# Recognition of a Tox-PAAR-like protein by an antibody Fv

A surface rich in proline, alanine and glycine gives a binding partner few side chains to grasp and few charges to pair with. Such is the site considered here, on a Tox-PAAR-like domain-containing protein from Candidatus Paracaedibacteraceae. It consists of a short helix and nearby loops, where a methionine, a lysine and a phenylalanine stand among mostly small neighbors.

Target sequence: MAQLLVNNAIMMCSFGSAPCNLVVLDPTVQGGNNPMANIMDYVFPTNISGFKMCTSPGNPSVAAKFGAPSPCSPVISAPWAPGIPDVLVRNMPAVDNTCMLNCGFGGVINVNFAGQVNDMAT

Starting antibody Fv: VH: QVQLLQGGAGLLKPSETLSLTCAVYGGSLKGVYISWIRQPPGKGLEWIGEINDKGDTNYNPSLESRISISVDTSKNQVFLRVRFVTAADTAVYFCSGVVLDLRTGRVARIWGQGTMVTVSS VL: DIVMTQSPLSLPVTPGEPASISCRSSQSLLDEYGYTLLVWYLQKPGQAPHLLIYLVSRRASGVPGRFSGSGSGTDFTLKISRVEVEDVGVYYCMQATPESQTFGQGTKLEIK

The two are predicted to dock like this:
């Protein structure tokens, strides 16, 4: 059973130093009294503010510091995948806690907590 | 094997603008910071500044008012301009990049061939 | 501005003997995340500098095991366990903050 993502879902990047809360601004569709996310809620910095420090070897700022951490400024050019195509939020597939994002610097963004426990997908 | 090839004129008069180019071969500028570093004859190294493929720059504070570094990613080129040159700007100018060598997992620094710039009175 | 001071400025050595070069910064190079961005270069005669050591003690790609780096805070050392003739040149330490980089004045290593 997978949990649907809402505002304040907790995410983590594989190269990040700290988790990040998902920001979903449009309250039109809600789960557990929080705005529900769709696959298009992946924009830096609007939806995703960053994971504090980055250690990715594919990050040019990390390379410039000889491999030391650099502030996270993620490059996310594709929506959450795979999404839930039969559950629509604002006319786009919903997102659950098994979905992922890829950062252009090689990081994988996973969900640690969906922000709610009541709304599930199968 | 990424290589850096420098271009630009090396003989200037005082007050002129120094213009140098750094072309990247065997790879792209994506994910690379390019630095400019100079060395007056018989002297030590001085960092001038750096730029990434997004155009973000950092400059040596002592030179910041006179320098600009720019990038053209479609041509894989980085540019250095130094305005109002004096005899103190006479040096070998290097462009350089810090990269991760994926075969070893260790950092490497690559350098252009250097350009001798002479500012004659 | 962080000032990097090397000693000695000239280091004559006999091949096969060890060598040690000191670098001191005007302020601690330890950042808030526990990293120290201290770097060593060798500039052989007529060449651009090449990277030897980064993050105080990590050898760069292709650097022989006879080179080692150590230190913390403001005091750093480059050691060559057995000097070879090809090690001749000028050694520079460098600090690298996010905003700027500063080189030491250099140490010329030469064969006696």
């Amino acid at each position: 059973m997978a949990q649907l993502l809402v505002n304040n879902a907790i995410m983590m990047c594989s190269f990040g130093s700290a988790p990040c809360n998902l920001v979903v601004l449009d309250p039109t569709v809600q789960g557990g009294n929080n705005p529900m996310a769709n696959i298009m809620d992946y924009v830096f910095p609007t939806n995703i503010s960053g994971f504090k420090m980055c250690t990715s070897p594919g990050n040019p700022s990390v390379a410039a510091k000889f491999g030391a951490p650099s502030p996270c400024s993620p490059v996310i050019s594709a929506p959450w995948a795979p999404g839930i195509p039969d559950v629509l939020v604002r006319n786009m597939p919903a997102v659950d806690n098994t979905c992922m994002l890829n950062c252009g610097f090689g990081g994988v963004i996973n969900v640690n907590f969906a922000g709610q426990v009541n709304d599930m997908a199968t | 094997q990424v290589q850096l090839l420098q271009g630009g004129a090396g003989l200037l008069k005082p007050s002129e603008t120094l213009s140098l180019t750094c072309a990247v071969y065997g790879g792209s500028l994506k994910g690379v910071y390019i630095s400019w570093i100079r060395q007056p004859p018989g002297k030590g190294l001085e960092w001038i500044g750096e730029i990434n493929d997004k155009g973000d720059t950092n400059y040596n504070p002592s030179l910041e008012s006179r320098i600009s570094i720019s990038v053209d990613t479609s041509k894989n080129q980085v540019f250095l301009r130094v305005r109002f040159v004096t005899a103190a700007d006479t040096a070998v100018y290097f462009c350089s990049g810090v990269v991760l060598d994926l075969r070893t997992g260790r950092v490497a620094r690559i350098w252009g061939q250097g350009t001798m710039v002479t500012v004659s009175s | 501005d962080i000032v990097m001071t090397q000693s000695p400025l000239s280091l004559p050595v006999t091949p096969g003997e060890p060598a040690s070069i000191s670098c001191r910064s005007s302020q601690s190079l330890l950042d808030e995340y526990g990293y120290t961005l201290l770097v060593w270069y060798l500039q052989k005669p007529g060449q651009a500098p090449h990277l030897l050591i980064y993050l105080v003690s990590r050898r760069a790609s292709g650097v022989p095991g006879r080179f080692s780096g150590s230190g913390s805070g403001t005091d750093f050392t480059l050691k060559i366990s057995r000097v070879e003739v090809e090690d001749v040149g000028v050694y520079y330490c460098m600090q690298a903050t996010p905003e700027s980089q500063t080189f030491g004045q250099g140490t010329k290593l030469e064969i006696k």

All the structures and binding effects described here come from computation, and none from measurement. Antibody residues carry the label HC (heavy chain) or LC (light chain), and unlabeled residues belong to the target. Numbering is sequential along each chain and follows no antibody convention. Each step makes one or more swaps in the template, the best design up to that point, and is judged against it.

1. LC Leu37Ile is computed to be neutral, and the starting design remains the template. The leucine, in the first light-chain binding loop (CDR-L1), rests against target Ala68. Isoleucine keeps that contact and also reaches Lys65 and Phe66, while LC Ala96 loses touch with Phe66. The two side chains are nonpolar isomers, and moving the branch point appears to redistribute the packing without a net gain.

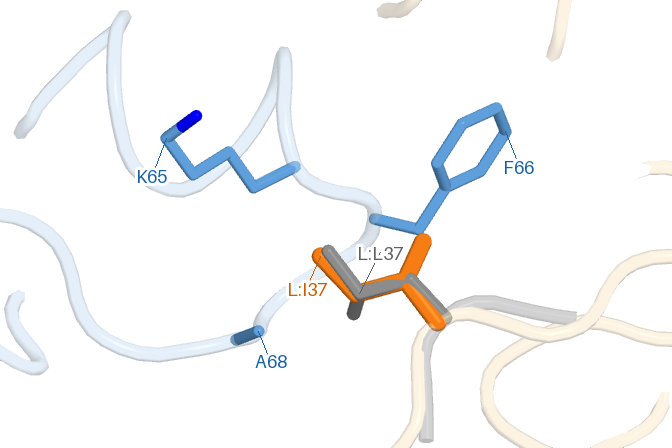
LC Leu37Ile beside target Lys65, Phe66 and Ala68, with the old side chain in gray, the new one in orange and the target residues in blue. In every panel, a dashed line is a polar contact in that particular model; some don't hold up in repeat predictions, and the text doesn't count them.

2. HC Gly31Pro is computed to be favorable, and the variant becomes the template. The glycine, in CDR-H1, only grazes target Pro60, and the proline has no persistent contact with the target. Its neighbor HC Val32, however, now lies against Pro60. Glycine allows the backbone the most freedom of any residue and proline the least, so the benefit may be indirect: a more restricted loop could hold the adjacent valine where it meets the start of the target helix.

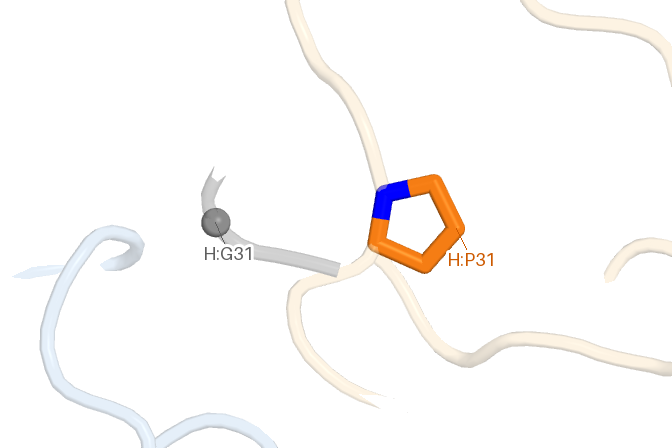
HC Gly31Pro, with the old binder laid onto the new pose and no target residue near enough to be drawn.

3. LC Leu37Glu + LC Val39Tyr is computed to be strongly unfavorable and is discarded. In the current template, these CDR-L1 residues meet adjacent parts of the target, LC Leu37 lying along Lys65 and LC Val39 against Phe66. The variant cannot be placed reliably on the target, so its contacts are unknown. A glutamate near a lysine may look attractive, but it replaces a nonpolar surface suited to the lysine's hydrocarbon stem, and tyrosine needs much more room than valine. Either change, or both, could be responsible.

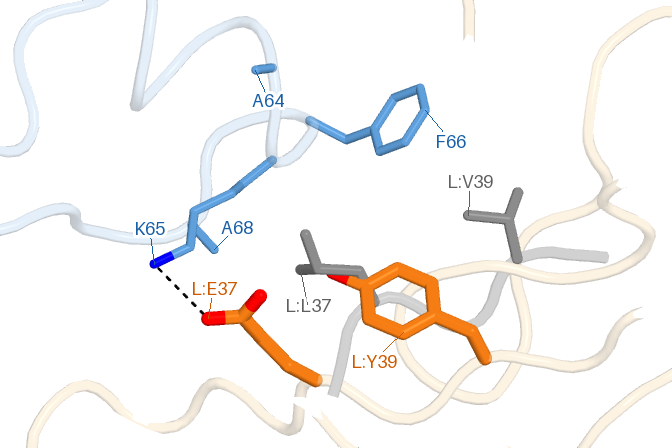
LC Leu37Glu + LC Val39Tyr, shown with target Ala64, Lys65, Phe66 and Ala68.

4. For LC Val39Trp + LC Leu55Thr, the computed effect is strongly unfavorable, and the template stands. The valine's partner is Phe66, while LC Leu55, in CDR-L2, covers Ala68. No dependable arrangement of the complex emerges after the swaps. Tryptophan plausibly crowds the target's phenyl ring, and the shorter, more polar threonine may cover the alanine poorly, but this step does not separate the two effects.

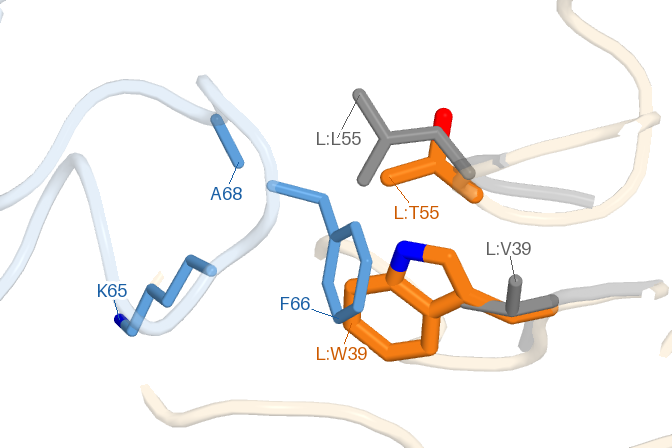
LC Val39Trp + LC Leu55Thr laid onto the template's pose, with target Lys65, Phe66 and Ala68.

5. Made alone, LC Leu55Tyr is computed to be strongly unfavorable, so leucine stays. The template's contact between this leucine and Ala68 gives way to a binding geometry too uncertain to interpret. Here the loss can be assigned to a single position. A reasonable inference is that the small methyl group of Ala68 is well matched by a medium-sized aliphatic side chain, and poorly by a long, rigid ring with a polar tip.

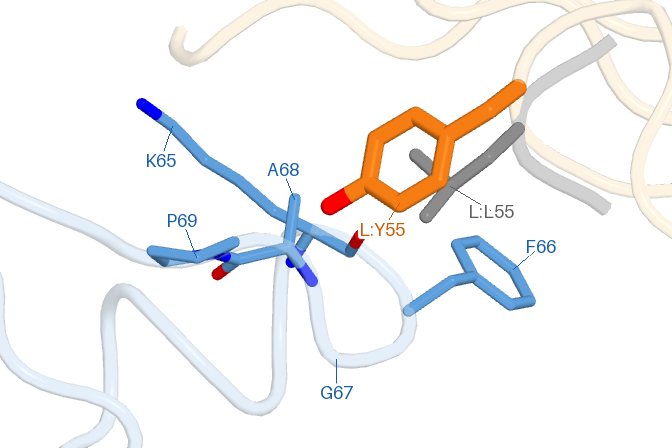
LC Leu55Tyr superimposed on the template's pose, beside target Lys65, Phe66, Gly67, Ala68 and Pro69.

6. The swap LC Asp31Thr is computed to be unfavorable and is not carried forward. The aspartate, in CDR-L1, forms a salt bridge with Lys65, whereas the uncharged threonine makes no lasting contact. Lys65 gains a hydrogen bond to the backbone of LC Pro98, but HC Val107 parts from Phe66, LC Tyr33 from Met53, and LC Tyr35 from Ala68. A neutral hydrogen bond seems an inadequate substitute for the charge pair, which may also keep the surrounding packing in register.

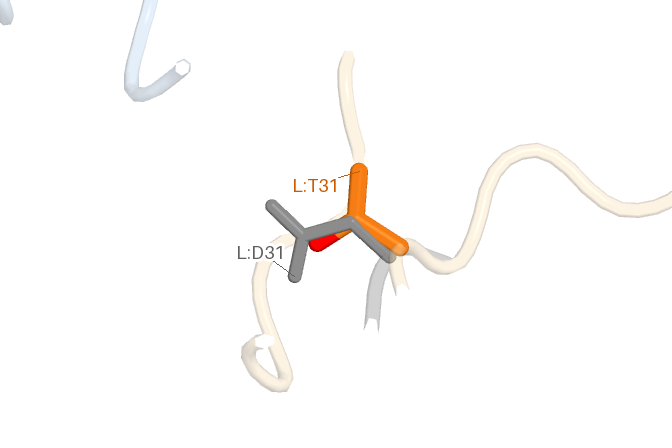
LC Asp31Thr, with the old binder laid onto the new pose and no target residue within drawing distance.

7. Together, HC Tyr33Phe + LC Leu55Asn are computed to be strongly unfavorable, and neither is kept. In the template, HC Tyr33 of CDR-H1 lies against Pro60 and Ala64 on the helix, and LC Leu55 meets Ala68. The variant has no trustworthy placement. The heavy-chain swap removes only a hydroxyl, while the light-chain swap puts a polar amide at a nonpolar contact. Suspicion falls more naturally on the latter, given step 5, although neither swap is tested alone.

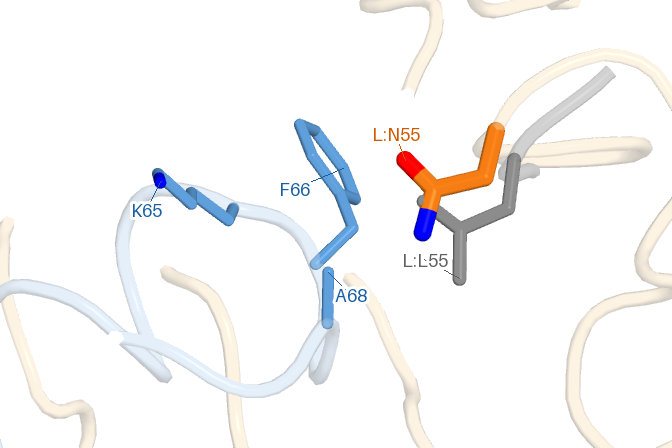
LC Leu55Asn, with the variant laid onto the template's pose and target Lys65, Phe66 and Ala68 drawn.

8. LC Asp31Glu + LC Leu37Phe is computed to be strongly unfavorable, leaving the template unchanged. Both original residues engage Lys65, the aspartate through charge and the leucine through packing, and the modelled variant is too uncertain to show what replaces them. Glutamate preserves the charge but extends it by a methylene group, and phenylalanine adds bulk beside the same lysine. The fit around Lys65 may therefore depend on reach and shape as well as charge, though the cost of each swap is unresolved.

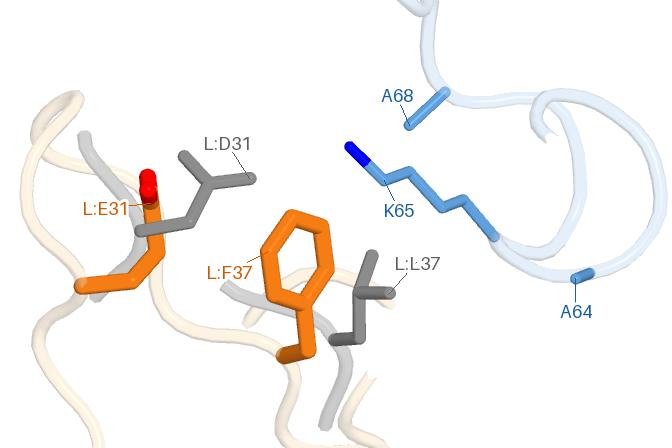
LC Asp31Glu + LC Leu37Phe overlaid on the template's pose, with target Ala64, Lys65 and Ala68.

9. The single swap LC Val39Phe is computed to be strongly unfavorable, and valine is retained. Valine touches Phe66, but with phenylalanine in its place the antibody finds no well-defined position on the target. Aromatic rings can associate well, provided there is room for both. The result suggests that this position forms part of the wall of a pocket for Phe66, and that a larger side chain takes up space the target's ring needs.

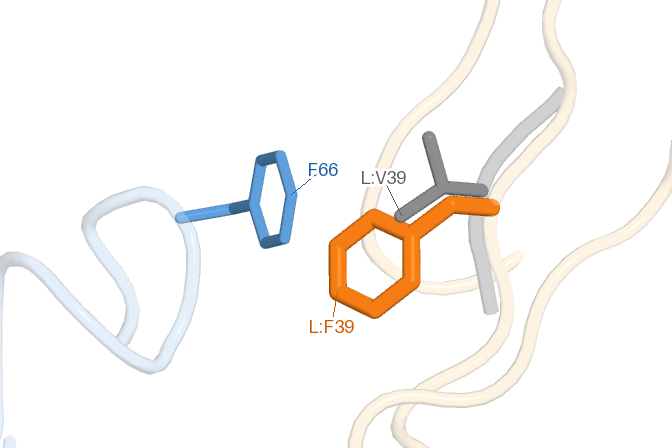
LC Val39Phe laid onto the template's pose, next to target Phe66.

10. With LC Val39Pro + LC Leu55Tyr, the outcome is computed to be strongly unfavorable, and the pair is set aside. The original residues contact Phe66 and Ala68 respectively, and no reliable contacts can be assigned to their replacements. Proline is close to valine in size, but it constrains the backbone and removes an amide hydrogen. Since LC Leu55Tyr already produces a large predicted loss by itself, this step says little about whether the proline is tolerated.

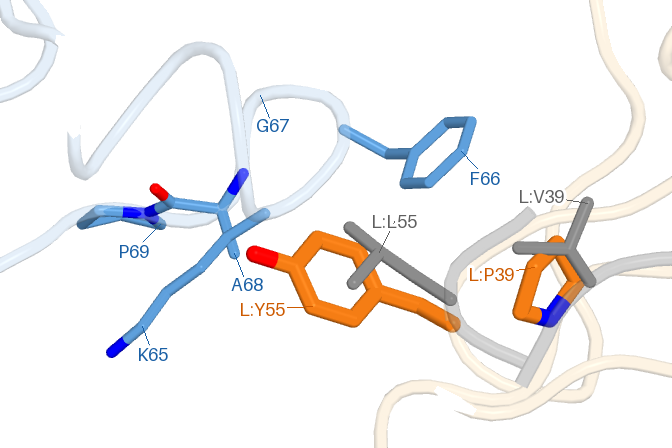
LC Val39Pro + LC Leu55Tyr on the template's pose, with target Lys65, Phe66, Gly67, Ala68 and Pro69.

11. LC Tyr54Asp + LC Ala96Tyr is computed to be unfavorable, and the template is kept. The framework residue LC Tyr54 and the CDR-L3 residue LC Ala96 both border Phe66, and how the variant sits on the target is uncertain. Aspartate would bring a strongly hydrated charge next to a nonpolar ring, while tyrosine in place of alanine could intrude on that ring's space. Both explanations are plausible, and the paired swap does not distinguish them.

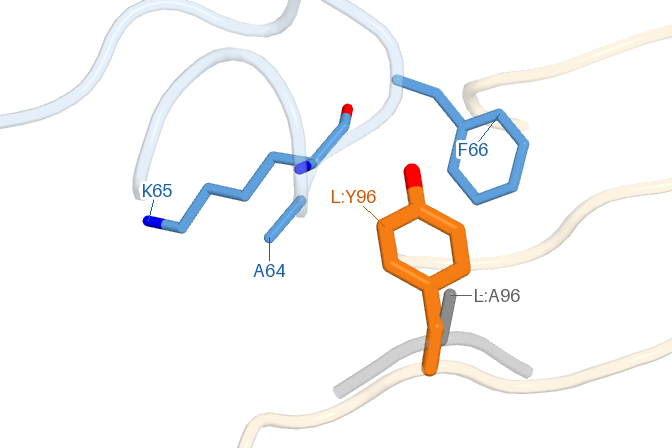
LC Ala96Tyr, with the variant laid onto the template's pose beside target Ala64, Lys65 and Phe66.

12. HC Asn52Arg is computed to be favorable and joins HC Gly31Pro in the template. The asparagine, in CDR-H2, has no regular partner on the target. Arginine lies against Pro60 and donates a hydrogen bond to Ser61, which suggests that its long stem and polar tip suit this end of the helix. The pose also shifts. HC Val98 and HC Val107, both in CDR-H3, leave Phe66 for Ala63 and Pro57 respectively, and HC Arg109 gains a hydrogen bond to the backbone of Ala63. The benefit may come from this rearrangement as well as from the new arginine's own contacts.

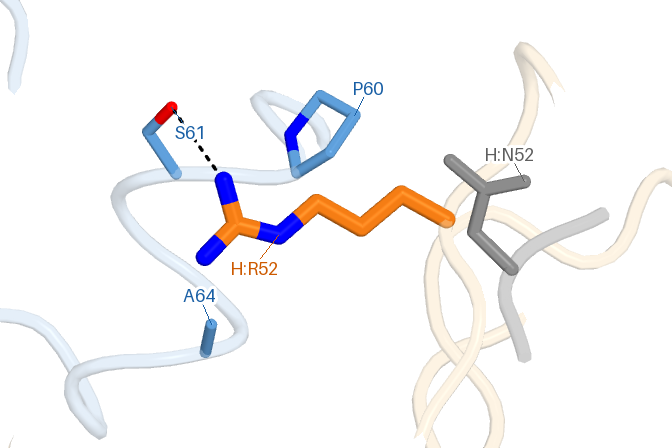
HC Asn52Arg, shown with target Pro60, Ser61 and Ala64.

13. The pair HC Tyr33Leu + LC Tyr54Leu is computed to be favorable, and both swaps enter the template. Each leucine keeps the partners of the tyrosine it replaces: Ala63 and Ala64 for HC Leu33, and Phe66 for LC Leu54. Elsewhere, LC Leu55 gains contact with Gly67, and LC Tyr41 loses contact with Phe66. Smaller aliphatic side chains may let the surfaces settle together more comfortably, but the largely unchanged contacts do not explain the gain, and neither swap can be credited alone.

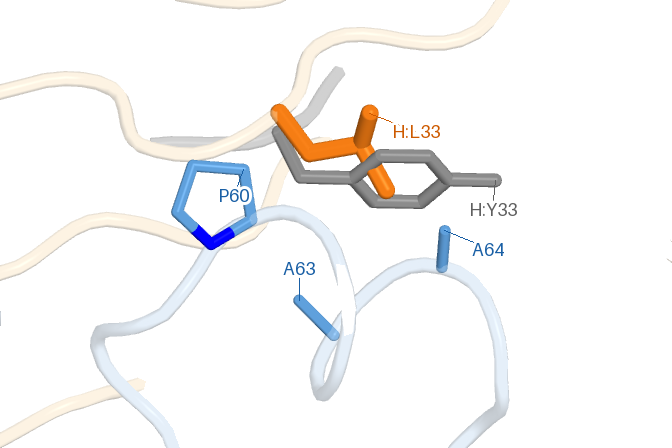
HC Tyr33Leu, shown with target Pro60, Ala63 and Ala64.

14. LC Tyr33His is computed to be unfavorable, so the tyrosine stays. Both side chains at this CDR-L1 position touch Met53 and Pro71, and the contact changes appear in the heavy chain. HC Val107 gains Gly58 and Pro60, and HC Arg109 gains a hydrogen bond to the backbone of Ala64. Meanwhile, packing is lost between HC Val32 and Gly58, HC Leu33 and Ala63, and HC Arg52 and Pro60. These mixed changes give no clear cause, though the smaller, more polar imidazole is probably a poorer cover for methionine and proline.

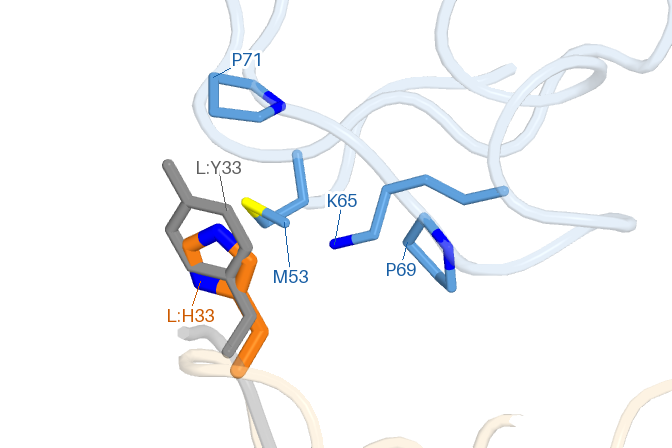
LC Tyr33His, shown with target Met53, Lys65, Pro69 and Pro71.

15. HC Asp53Glu + LC Gln101Arg is computed to make little difference, and the template is unchanged. Neither acidic residue at the CDR-H2 position holds a contact with the target. In CDR-L3, the glutamine only brushes Ala64 and Phe66, whereas arginine rests against Ala64 and hydrogen-bonds to its backbone. An added hydrogen bond need not improve predicted binding, perhaps because ordering a flexible, charged side chain and removing its water costs about as much as the bond returns.

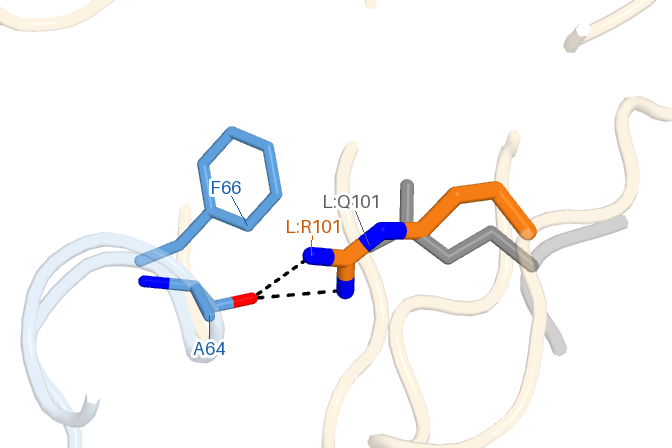
LC Gln101Arg, shown with target Ala64 and Phe66.

The best design overall is the template from step 13, which carries HC Gly31Pro + HC Tyr33Leu + HC Asn52Arg + LC Tyr54Leu. It is computed to be far more favorable than the starting antibody, and its interface is predicted with moderate confidence.

Final sequence: VH: QVQLLQGGAGLLKPSETLSLTCAVYGGSLKPVLISWIRQPPGKGLEWIGEIRDKGDTNYNPSLESRISISVDTSKNQVFLRVRFVTAADTAVYFCSGVVLDLRTGRVARIWGQGTMVTVSS VL: DIVMTQSPLSLPVTPGEPASISCRSSQSLLDEYGYTLLVWYLQKPGQAPHLLILLVSRRASGVPGRFSGSGSGTDFTLKISRVEVEDVGVYYCMQATPESQTFGQGTKLEIK

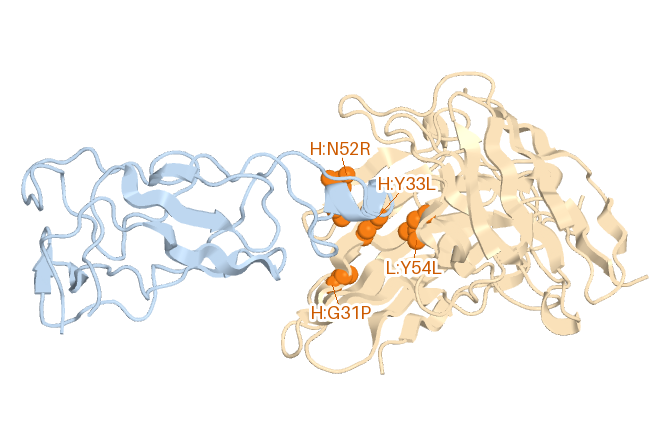
The whole final complex, with the target in pale blue, the binder in pale orange and the side chains that differ from the start as orange spheres.

The predictions favor a binder that surrounds target Phe66 with small or medium nonpolar side chains, here LC Val39, LC Leu51, LC Leu54, LC Met94 and LC Ala96, with HC Arg109 alongside. At Lys65 they favor a salt bridge from LC Asp31, supported by leucine or isoleucine at LC position 37. The rest of the light-chain surface covers the target's loops: LC Leu55 meets Gly67 and Ala68, LC Tyr35 meets Ala68 and Pro69, and the broad ring of LC Tyr33 spans Met53 and Pro71.

On the heavy chain, the favored design has proline at position 31 and aliphatic contacts with the helix and the loop before it, made by HC Val32, HC Leu33, HC Val98 and HC Val107. Long hydrogen-bond donors complete the fit, with HC Arg52 reaching Ser61, HC Arg109 the backbone of Ala63, and HC Lys30 the backbone of Gly104. Of these donors, only HC Arg52 is tested by a swap.

The clearest things to avoid, according to the predictions, are aromatic bulk at LC positions 39 and 55, loss of the carboxylate at LC position 31, and histidine at LC position 33. Polar or charged replacements at LC positions 37, 54 and 55, and large rings at LC positions 37 and 96, are also suspect, although that evidence comes only from paired swaps.